A phenylalanine flanked by a tryptophan and a second phenylalanine marked the helical site studied here, on a DUF222 domain-containing protein from Mycolicibacterium mucogenicum. The binder was a 63-residue miniprotein that met it with two helices. All complexes were modeled, so structures and binding outcomes alike were predictions, not measurements.

Target sequence: MGLTDPAAVEEAYAAYEAAQARLATLDYSGLPIAALLGLLSRRETLRCTAEAVDHQILTAAQTQATAKEIGAKDWPEVLHVRHRISREEARRRVRDTDNLGPRSAITGEPLGPVWELVAAAVAEGAINAEHIAVITWFFGKLPLWAADPI

Starting binder sequence: MISKEEFKEKAYELLEHLIALFAENRKNPDNKKEYKEFLKEIKKFRGQFEKLLKEFRKERKKQ

Structure prediction before any mutation:
Amino acid sequence: MGLTDPAAVEEAYAAYEAAQARLATLDYSGLPIAALLGLLSRRETLRCTAEAVDHQILTAAQTQATAKEIGAKDWPEVLHVRHRISREEARRRVRDTDNLGPRSAITGEPLGPVWELVAAAVAEGAINAEHIAVITWFFGKLPLWAADPI
Amino acid sequence: MISKEEFKEKAYELLEHLIALFAENRKNPDNKKEYKEFLKEIKKFRGQFEKLLKEFRKERKKQ
Repeated sequence: MGLTDPAAVEEAYAAYEAAQARLATLDYSGLPIAALLGLLSRRETLRCTAEAVDHQILTAAQTQATAKEIGAKDWPEVLHVRHRISREEARRRVRDTDNLGPRSAITGEPLGPVWELVAAAVAEGAINAEHIAVITWFFGKLPLWAADPI
Repeated sequence: MISKEEFKEKAYELLEHLIALFAENRKNPDNKKEYKEFLKEIKKFRGQFEKLLKEFRKERKKQ
């Protein structure tokens, strides 16, 4: 029995979309400022956890196909064209997916992300894309042998 | 002078502290004192990391 359940995926995304649509219709103007700022913080945490889901989905896509099979020179171009986001943002998403997305050994065995501690923090919603950029700078200063998974 | 193993251990400790700094300082965003301490800690982290890199680069040149 395979682990992928397309019906469960569709049901979960339909429910998520319905909840987001309801949030968009609420009247926030009557909430006190502390509650409003608190909701903005909750939205930032959700943005962080959404990145973790993106990493899983993009990794799965990259495993199934090359960018050229999809009609692009590379994966940043796939995202740039599909989403109409800047090339810089597309490169950021692919870079973060490469470092934080799930991996498998050549034997098929799960290995976990290259940066397991960072990926765990993103999945918890604790750090955002700007924090990841600083961490990426940190890893860029290390010799390659020190930058492998700890 | 530091070994490759000691360098990796210290770099990992700095990384864990950096992650914790980012996560903890999102928890109390209205506290200006905590934000000022966060900025101070980030500056300290950068200094410690640059010192660690200099020690490792100096040792590698000797070899």

Each variant was compared with the template, the best design up to that point. Substituted positions always belong to the binder, and the residues they touched to the target.

## Variant 1: positions 14, 22 and 42

F to N at position 22 replaced a ring lying against target H131, V134 and I135. It came with L to I at 14, which had grazed F138, and I to L at 42, which had no steady partner. The variant was expected to be a much weaker binder. No reliable complex emerged, possibly because nonpolar cover was lost at 22.

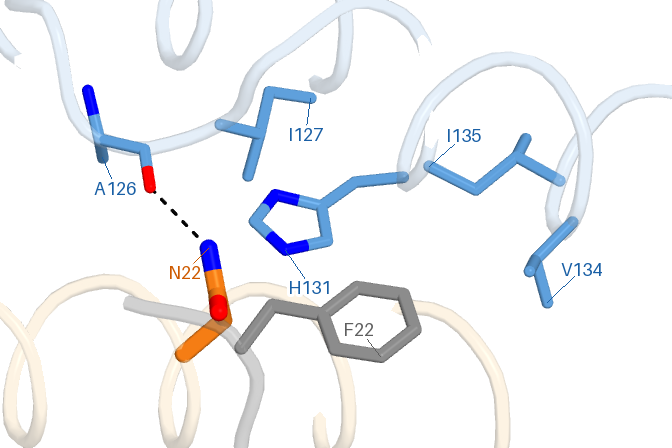
F to N at 22 near target H131, V134 and I135, with the old side chain gray, the new one orange and target residues blue. Here and below, any dashes link polar atoms that lie close in one sampled model; some don't hold up in repeat predictions, and the text doesn't count them.

## Variant 2: positions 7, 11 and 50

F to L at position 7 shrank a residue touching L142, P143, W145 and A146. A to I at 11 enlarged one near F138 and L142, and E to F at 50 changed one without steady contacts. The set was predicted to be tolerated, without displacing the template. Binder L7 kept only W145, while I11 met F139 and L142 and F50 met W137 and F138, perhaps compensating.

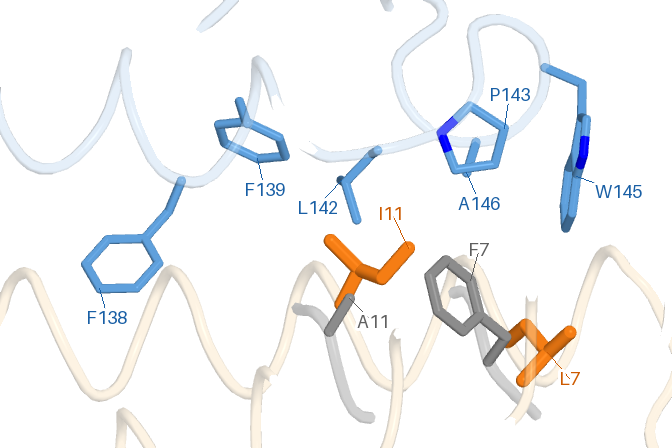
F to L at 7 and A to I at 11, with target F138, F139, L142 and W145.

## Variant 3: positions 4, 8, 15 and 22

The substitutions were K to D at position 4 (against W145), K to R at 8 (against A146), L to I at 15 (against F138 and F139) and F to I at 22 (against H131, V134 and I135). Together they were predicted to diminish binding. Without a dependable pose, no single cause could be identified.

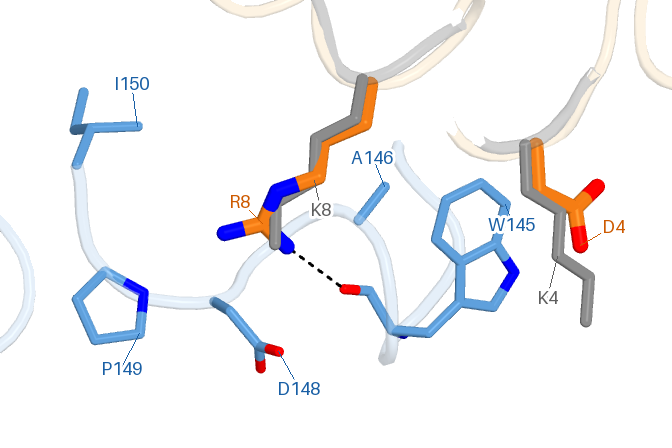
K to D at 4 and K to R at 8, with target W145, A146 and D148.

## Variant 4: position 22

F to N at position 22 was now made alone, removing the ring from H131, V134 and I135. It underperformed in silico and gave no trustworthy pose. This template apparently relied on the ring's nonpolar packing.

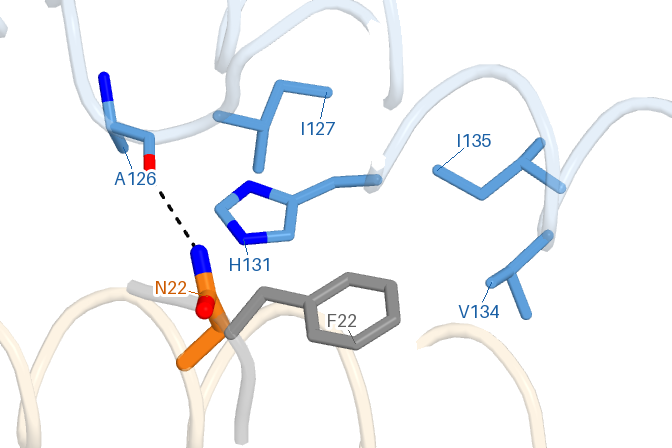
F to N at 22, with target H131, V134 and I135.

## Variant 5: position 4

K to Y at position 4 replaced a lysine resting on W145. The substitution was predicted to be damaging, and placement became uncertain. A flexible, positively charged chain may have suited the tryptophan's face better than a rigid ring.

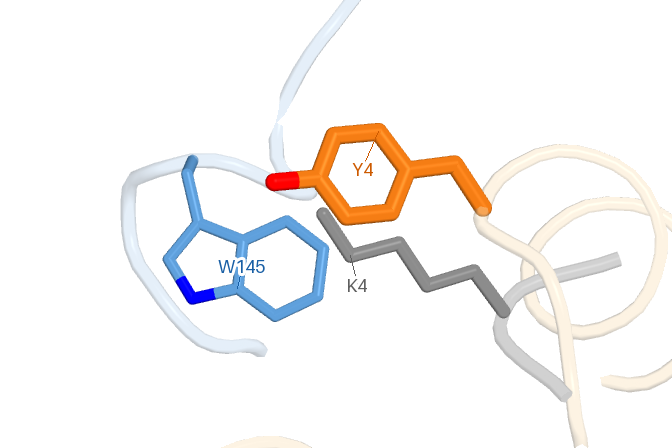
K to Y at 4, beside target W145.

## Variant 6: positions 12, 18 and 26

R to Y at position 26 removed an arginine that touched E44 and H131 and hydrogen-bonded to T45 and the backbone of G125 and A126. Alongside came Y to L at 12 (against L117 and I150) and L to Y at 18 (grazing V134 and I135). A far weaker binder was expected. No credible pose remained, plausibly in part because tyrosine could not reproduce arginine's hydrogen bonds.

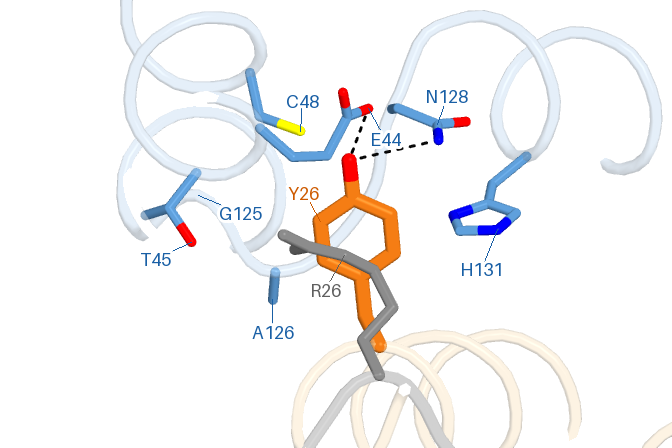
R to Y at 26, with target E44, T45, G125, A126 and H131.

## Variant 7: positions 11, 19, 22 and 53

This variant combined A to M at position 11 (near F138 and L142), I to V at 19 (against L117 and V118), F to Y at 22 (against H131, V134 and I135) and L to Q at 53 (against K141). It performed on a par with the template in silico and was set aside. Binder V19 and Q53 loosened their hold, but M11 reached L142 and Y22 kept H131 and V134, suggesting that either aromatic ring could serve there.

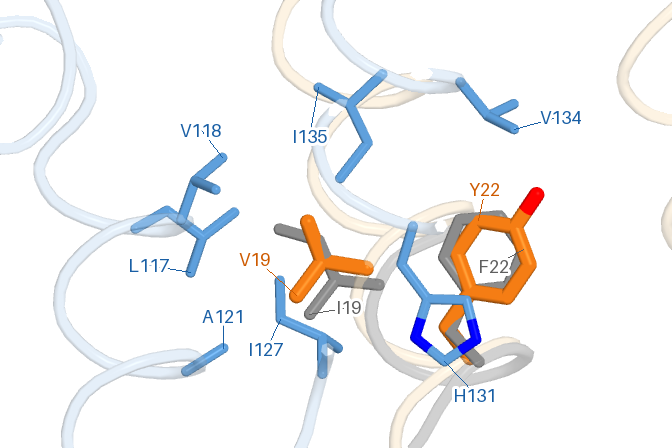
F to Y at 22 and I to V at 19, with target L117, V118, H131 and V134.

## Variant 8: positions 11, 15, 16 and 50

Tryptophan entered three times: A to W at position 11 (near F138 and L142), L to W at 15 (against F138 and F139) and E to W at 50 (without a steady partner). E to L at 16 altered a contact with L117. The combination was predicted to be tolerated, but was not adopted. Binder W11 met F139 and L142, while W15 met W115, I135 and F139 and hydrogen-bonded to the I135 backbone. Large rings evidently fitted, although weakened packing on L117 may have offset any gain.

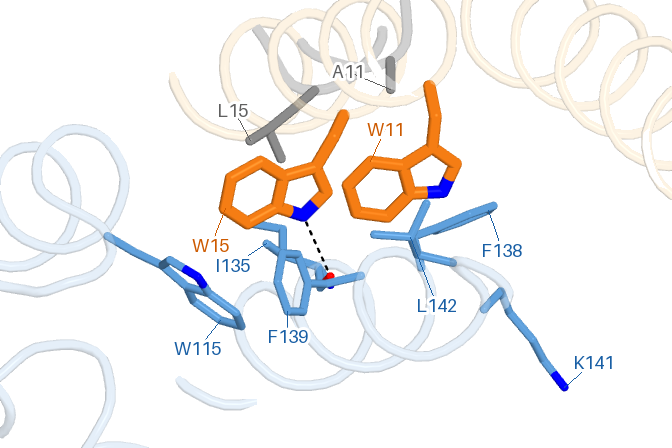
L to W at 15 and A to W at 11, with target W115, I135, F139 and L142.

## Variant 9: positions 15, 22 and 38

L to F at position 15, against F138 and F139, accompanied F to N at 22, against H131, V134 and I135. F to Y at 38 changed a residue with no lasting contact. The trio was predicted to boost binding greatly and became the template.

Binder F15 spanned I135, F138 and F139, N22 kept H131, and Y38 brushed H131. Binder Y12 shifted onto F139 and L142 and hydrogen-bonded to the A146 backbone. Since asparagine at 22 had been unfavorable alone, its effect depended on context. The new ring at 15 may have taken over covering I135, though its contribution was not isolated.

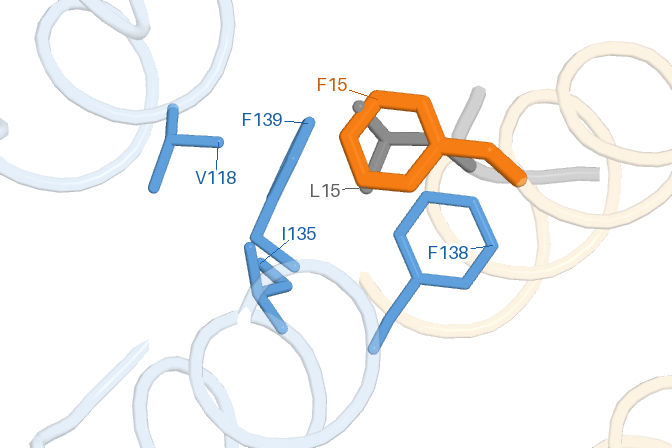
L to F at 15, with target I135, F138 and F139.

## Variant 10: positions 42, 46, 49 and 57

F to L at position 49 removed a ring contacting W137, F138, K141 and L142. It was joined by I to L at 42 (against V134), R to K at 46 (against W137) and R to E at 57 (grazing K141). The set was predicted to be severely damaging. No firm pose resulted, and leucine may have been too small for the aromatic surface at 49.

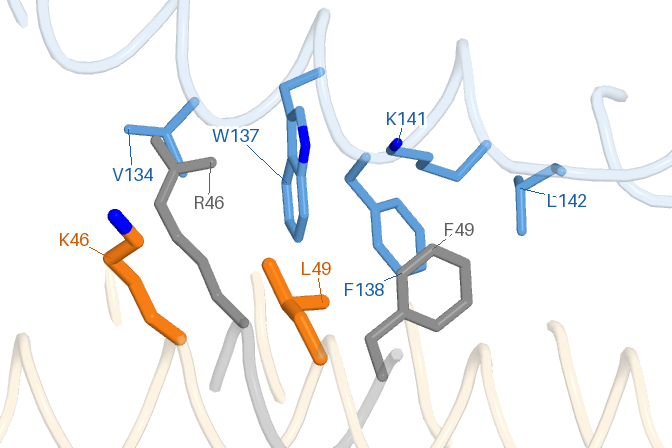
F to L at 49 and R to K at 46, with target W137, F138, K141 and L142.

## Variant 11: positions 11, 18, 22 and 49

F to L at position 49 again took the ring from W137, F138, K141 and L142. With it came A to I at 11 (near F138 and L142), L to M at 18 (against V134 and I135) and N to I at 22 (against H131). The variant underperformed badly in silico and could not be placed reliably. The shared substitution cast suspicion on position 49, without proving it responsible.

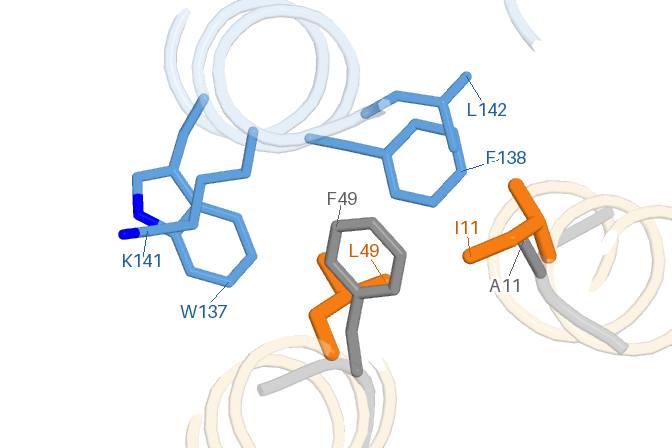
F to L at 49 and A to I at 11, overlaid on the template's pose near target W137, F138 and L142.

## Variant 12: positions 4, 38, 46 and 50

R to Y at position 46 and E to M at 50 replaced two charged residues lying on W137. K to V at 4 changed the W145 contact, and Y to L at 38 a light touch on H131. Binding was predicted to diminish sharply. No convincing complex explained why, though the surroundings of W137 may have preferred charged side chains.

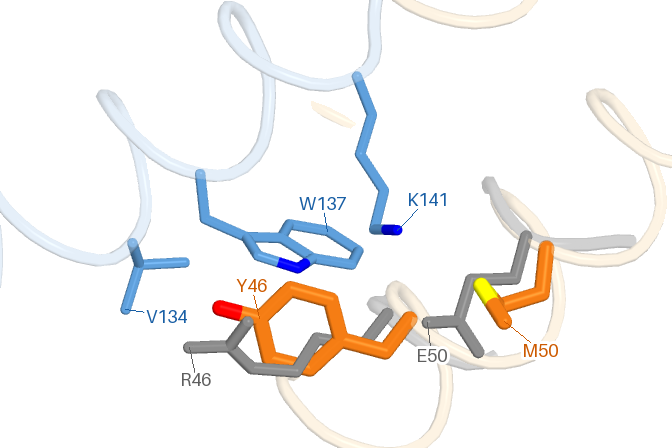
R to Y at 46 and E to M at 50, overlaid on the template's pose near target W137 and K141.

## Variant 13: positions 23, 32, 46 and 50

R to K at position 46 and E to D at 50 preserved the charges against W137. A to I at 23 and K to A at 32 changed residues lacking steady contacts. The set was predicted to be advantageous, and all four were carried forward. Binder K46 and D50 both stayed on W137, and D50 formed a salt bridge with K141, a plausible source of the gain. Binder I23 only skimmed A121, A126 and I127.

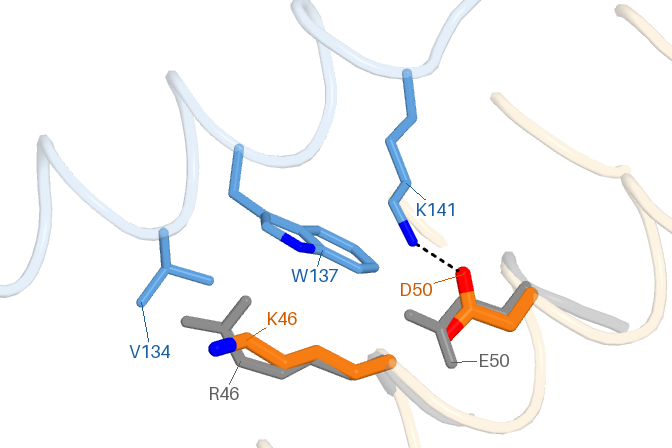
E to D at 50 and R to K at 46, with target W137 and K141.

## Variant 14: positions 22, 25 and 29

N to D at position 22 altered a contact with I127 and H131, and N to Q at 25 lengthened a hydrogen-bond partner of H131. P to I at 29 changed a loop residue grazing S41. This was expected to be a weaker binder. Binder D22 made only glancing contact, Q25 and I29 made none steadily, and R26 lost E44 and T45. The polar network seemed to need a precise fit.

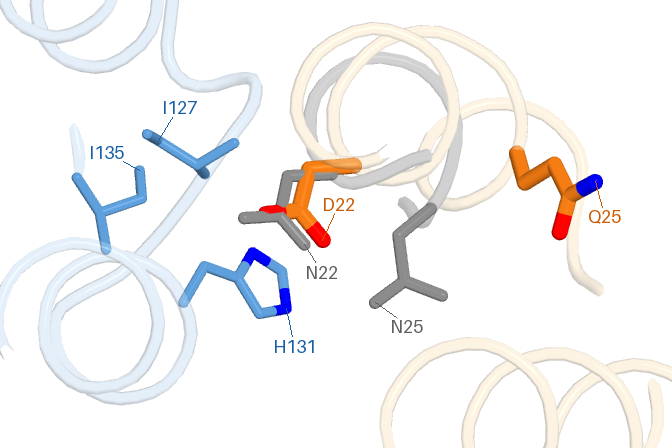
N to D at 22 and N to Q at 25, with target I127 and H131.

## Variant 15: positions 11, 26 and 50

R to N at position 26 shortened the residue reaching E44, T45, G125 and H131. D to W at 50 replaced the partner of W137 and K141, and A to L at 11 enlarged a contact with F138. Heavy damage to binding was predicted, with no secure pose. Losing both the arginine's reach and the salt bridge was a likely explanation.

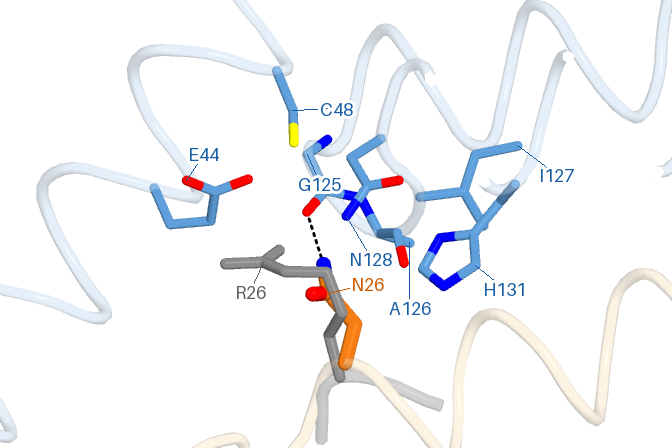
R to N at 26, with target E44, G125 and H131.

## Variant 16: position 18

L to M at position 18 was made alone, at a residue against V134 and I135. It outperformed the template in silico and was retained. Methionine kept both contacts, and binder N22 gained a hydrogen bond to the H131 backbone. The unbranched chain may have let the helix settle more favorably.

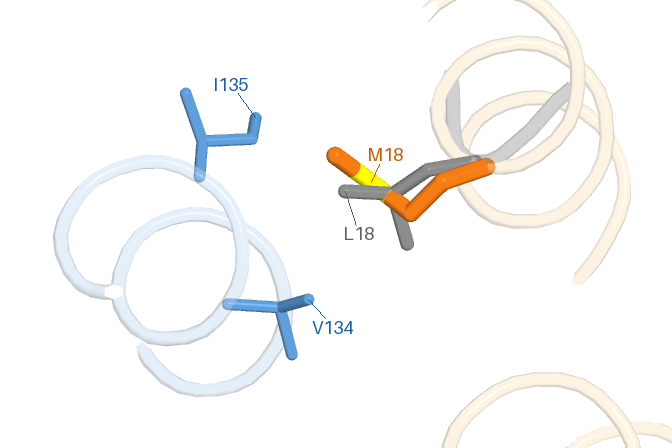
L to M at 18, with target V134 and I135.

## Variant 17: positions 15, 23, 25 and 38

F to M at position 15 removed a ring from I135, F138, F139 and I150. The other substitutions were I to F at 23 (skimming A121, A126 and I127), N to D at 25 (hydrogen-bonded to H131) and Y to L at 38 (brushing H131). A markedly weaker binder was expected. The pose was unresolved, and either lost aromatic packing or the new charge beside H131 could have contributed.

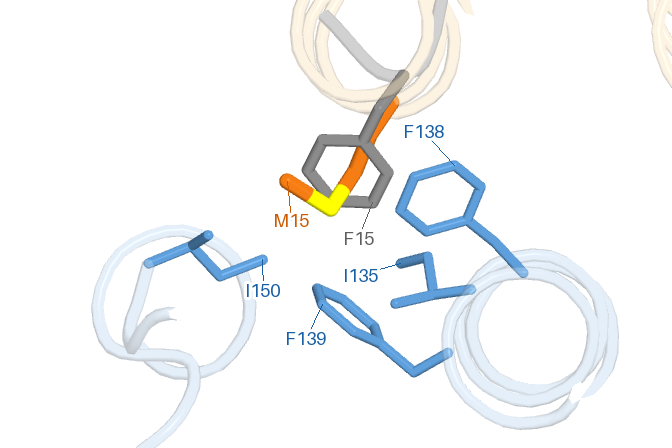
F to M at 15, overlaid on the template's pose near target I135, F138, F139 and I150.

## Variant 18: position 45

F to Y at position 45 added a hydroxyl to a ring seated against V134, W137 and F138. This alone was predicted to diminish binding drastically. The tyrosine retained only a faint touch on F138, suggesting that this snug, nonpolar spot could not accommodate a hydroxyl.

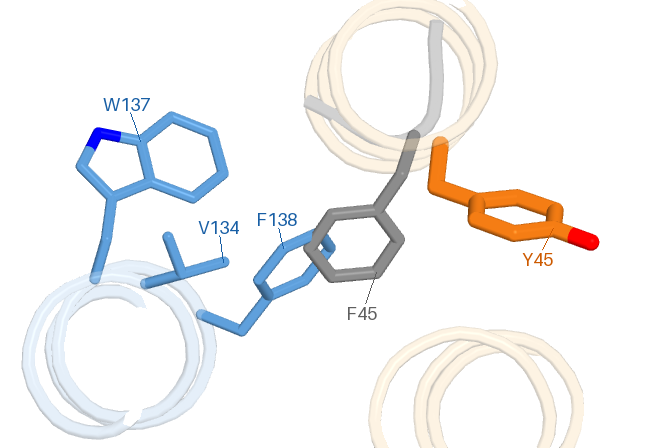
F to Y at 45, with target V134, W137 and F138.

## What the predictions favored

The best design was variant 16, which also carried the substitutions of variants 9 and 13. It was expected to be a much stronger binder than the starting design.

Final binder sequence: MISKEEFKEKAYELFEHMIALNIENRKNPDNAKEYKEYLKEIKKFKGQFDKLLKEFRKERKKQ

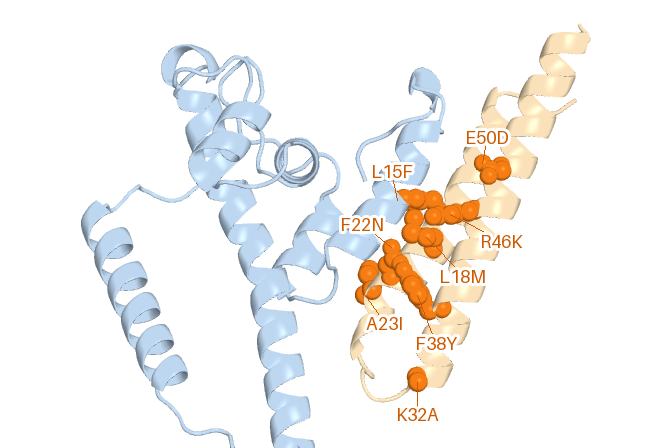
The final complex, with the target pale blue, the binder pale orange and side chains differing from the start as orange spheres.

The predictions favored a nonpolar center over target V134, I135, W137, F138 and F139, built from binder F15, M18, F45 and F49. Single substitutions supported methionine at 18 and phenylalanine at 45, whereas the case for rings at 15 and 49 rested on combined changes.

Around that center, the models favored specific polar and charged partners. Binder N22 and N25 hydrogen-bonded to target H131, and the long R26 reached T45 and the G125 backbone. Binder K46 and D50 lay on W137, with D50 pairing with K141. At the far end, binder K4 rested on W145 and Y12 hydrogen-bonded to the A146 and D148 backbone.

The clearest changes to avoid were tyrosine at 4 or 45, and asparagine at 22 without its accompanying substitutions. Replacing R26, shrinking F49 or disturbing the asparagine pair was also predicted to be unfavorable, though always in company with other changes.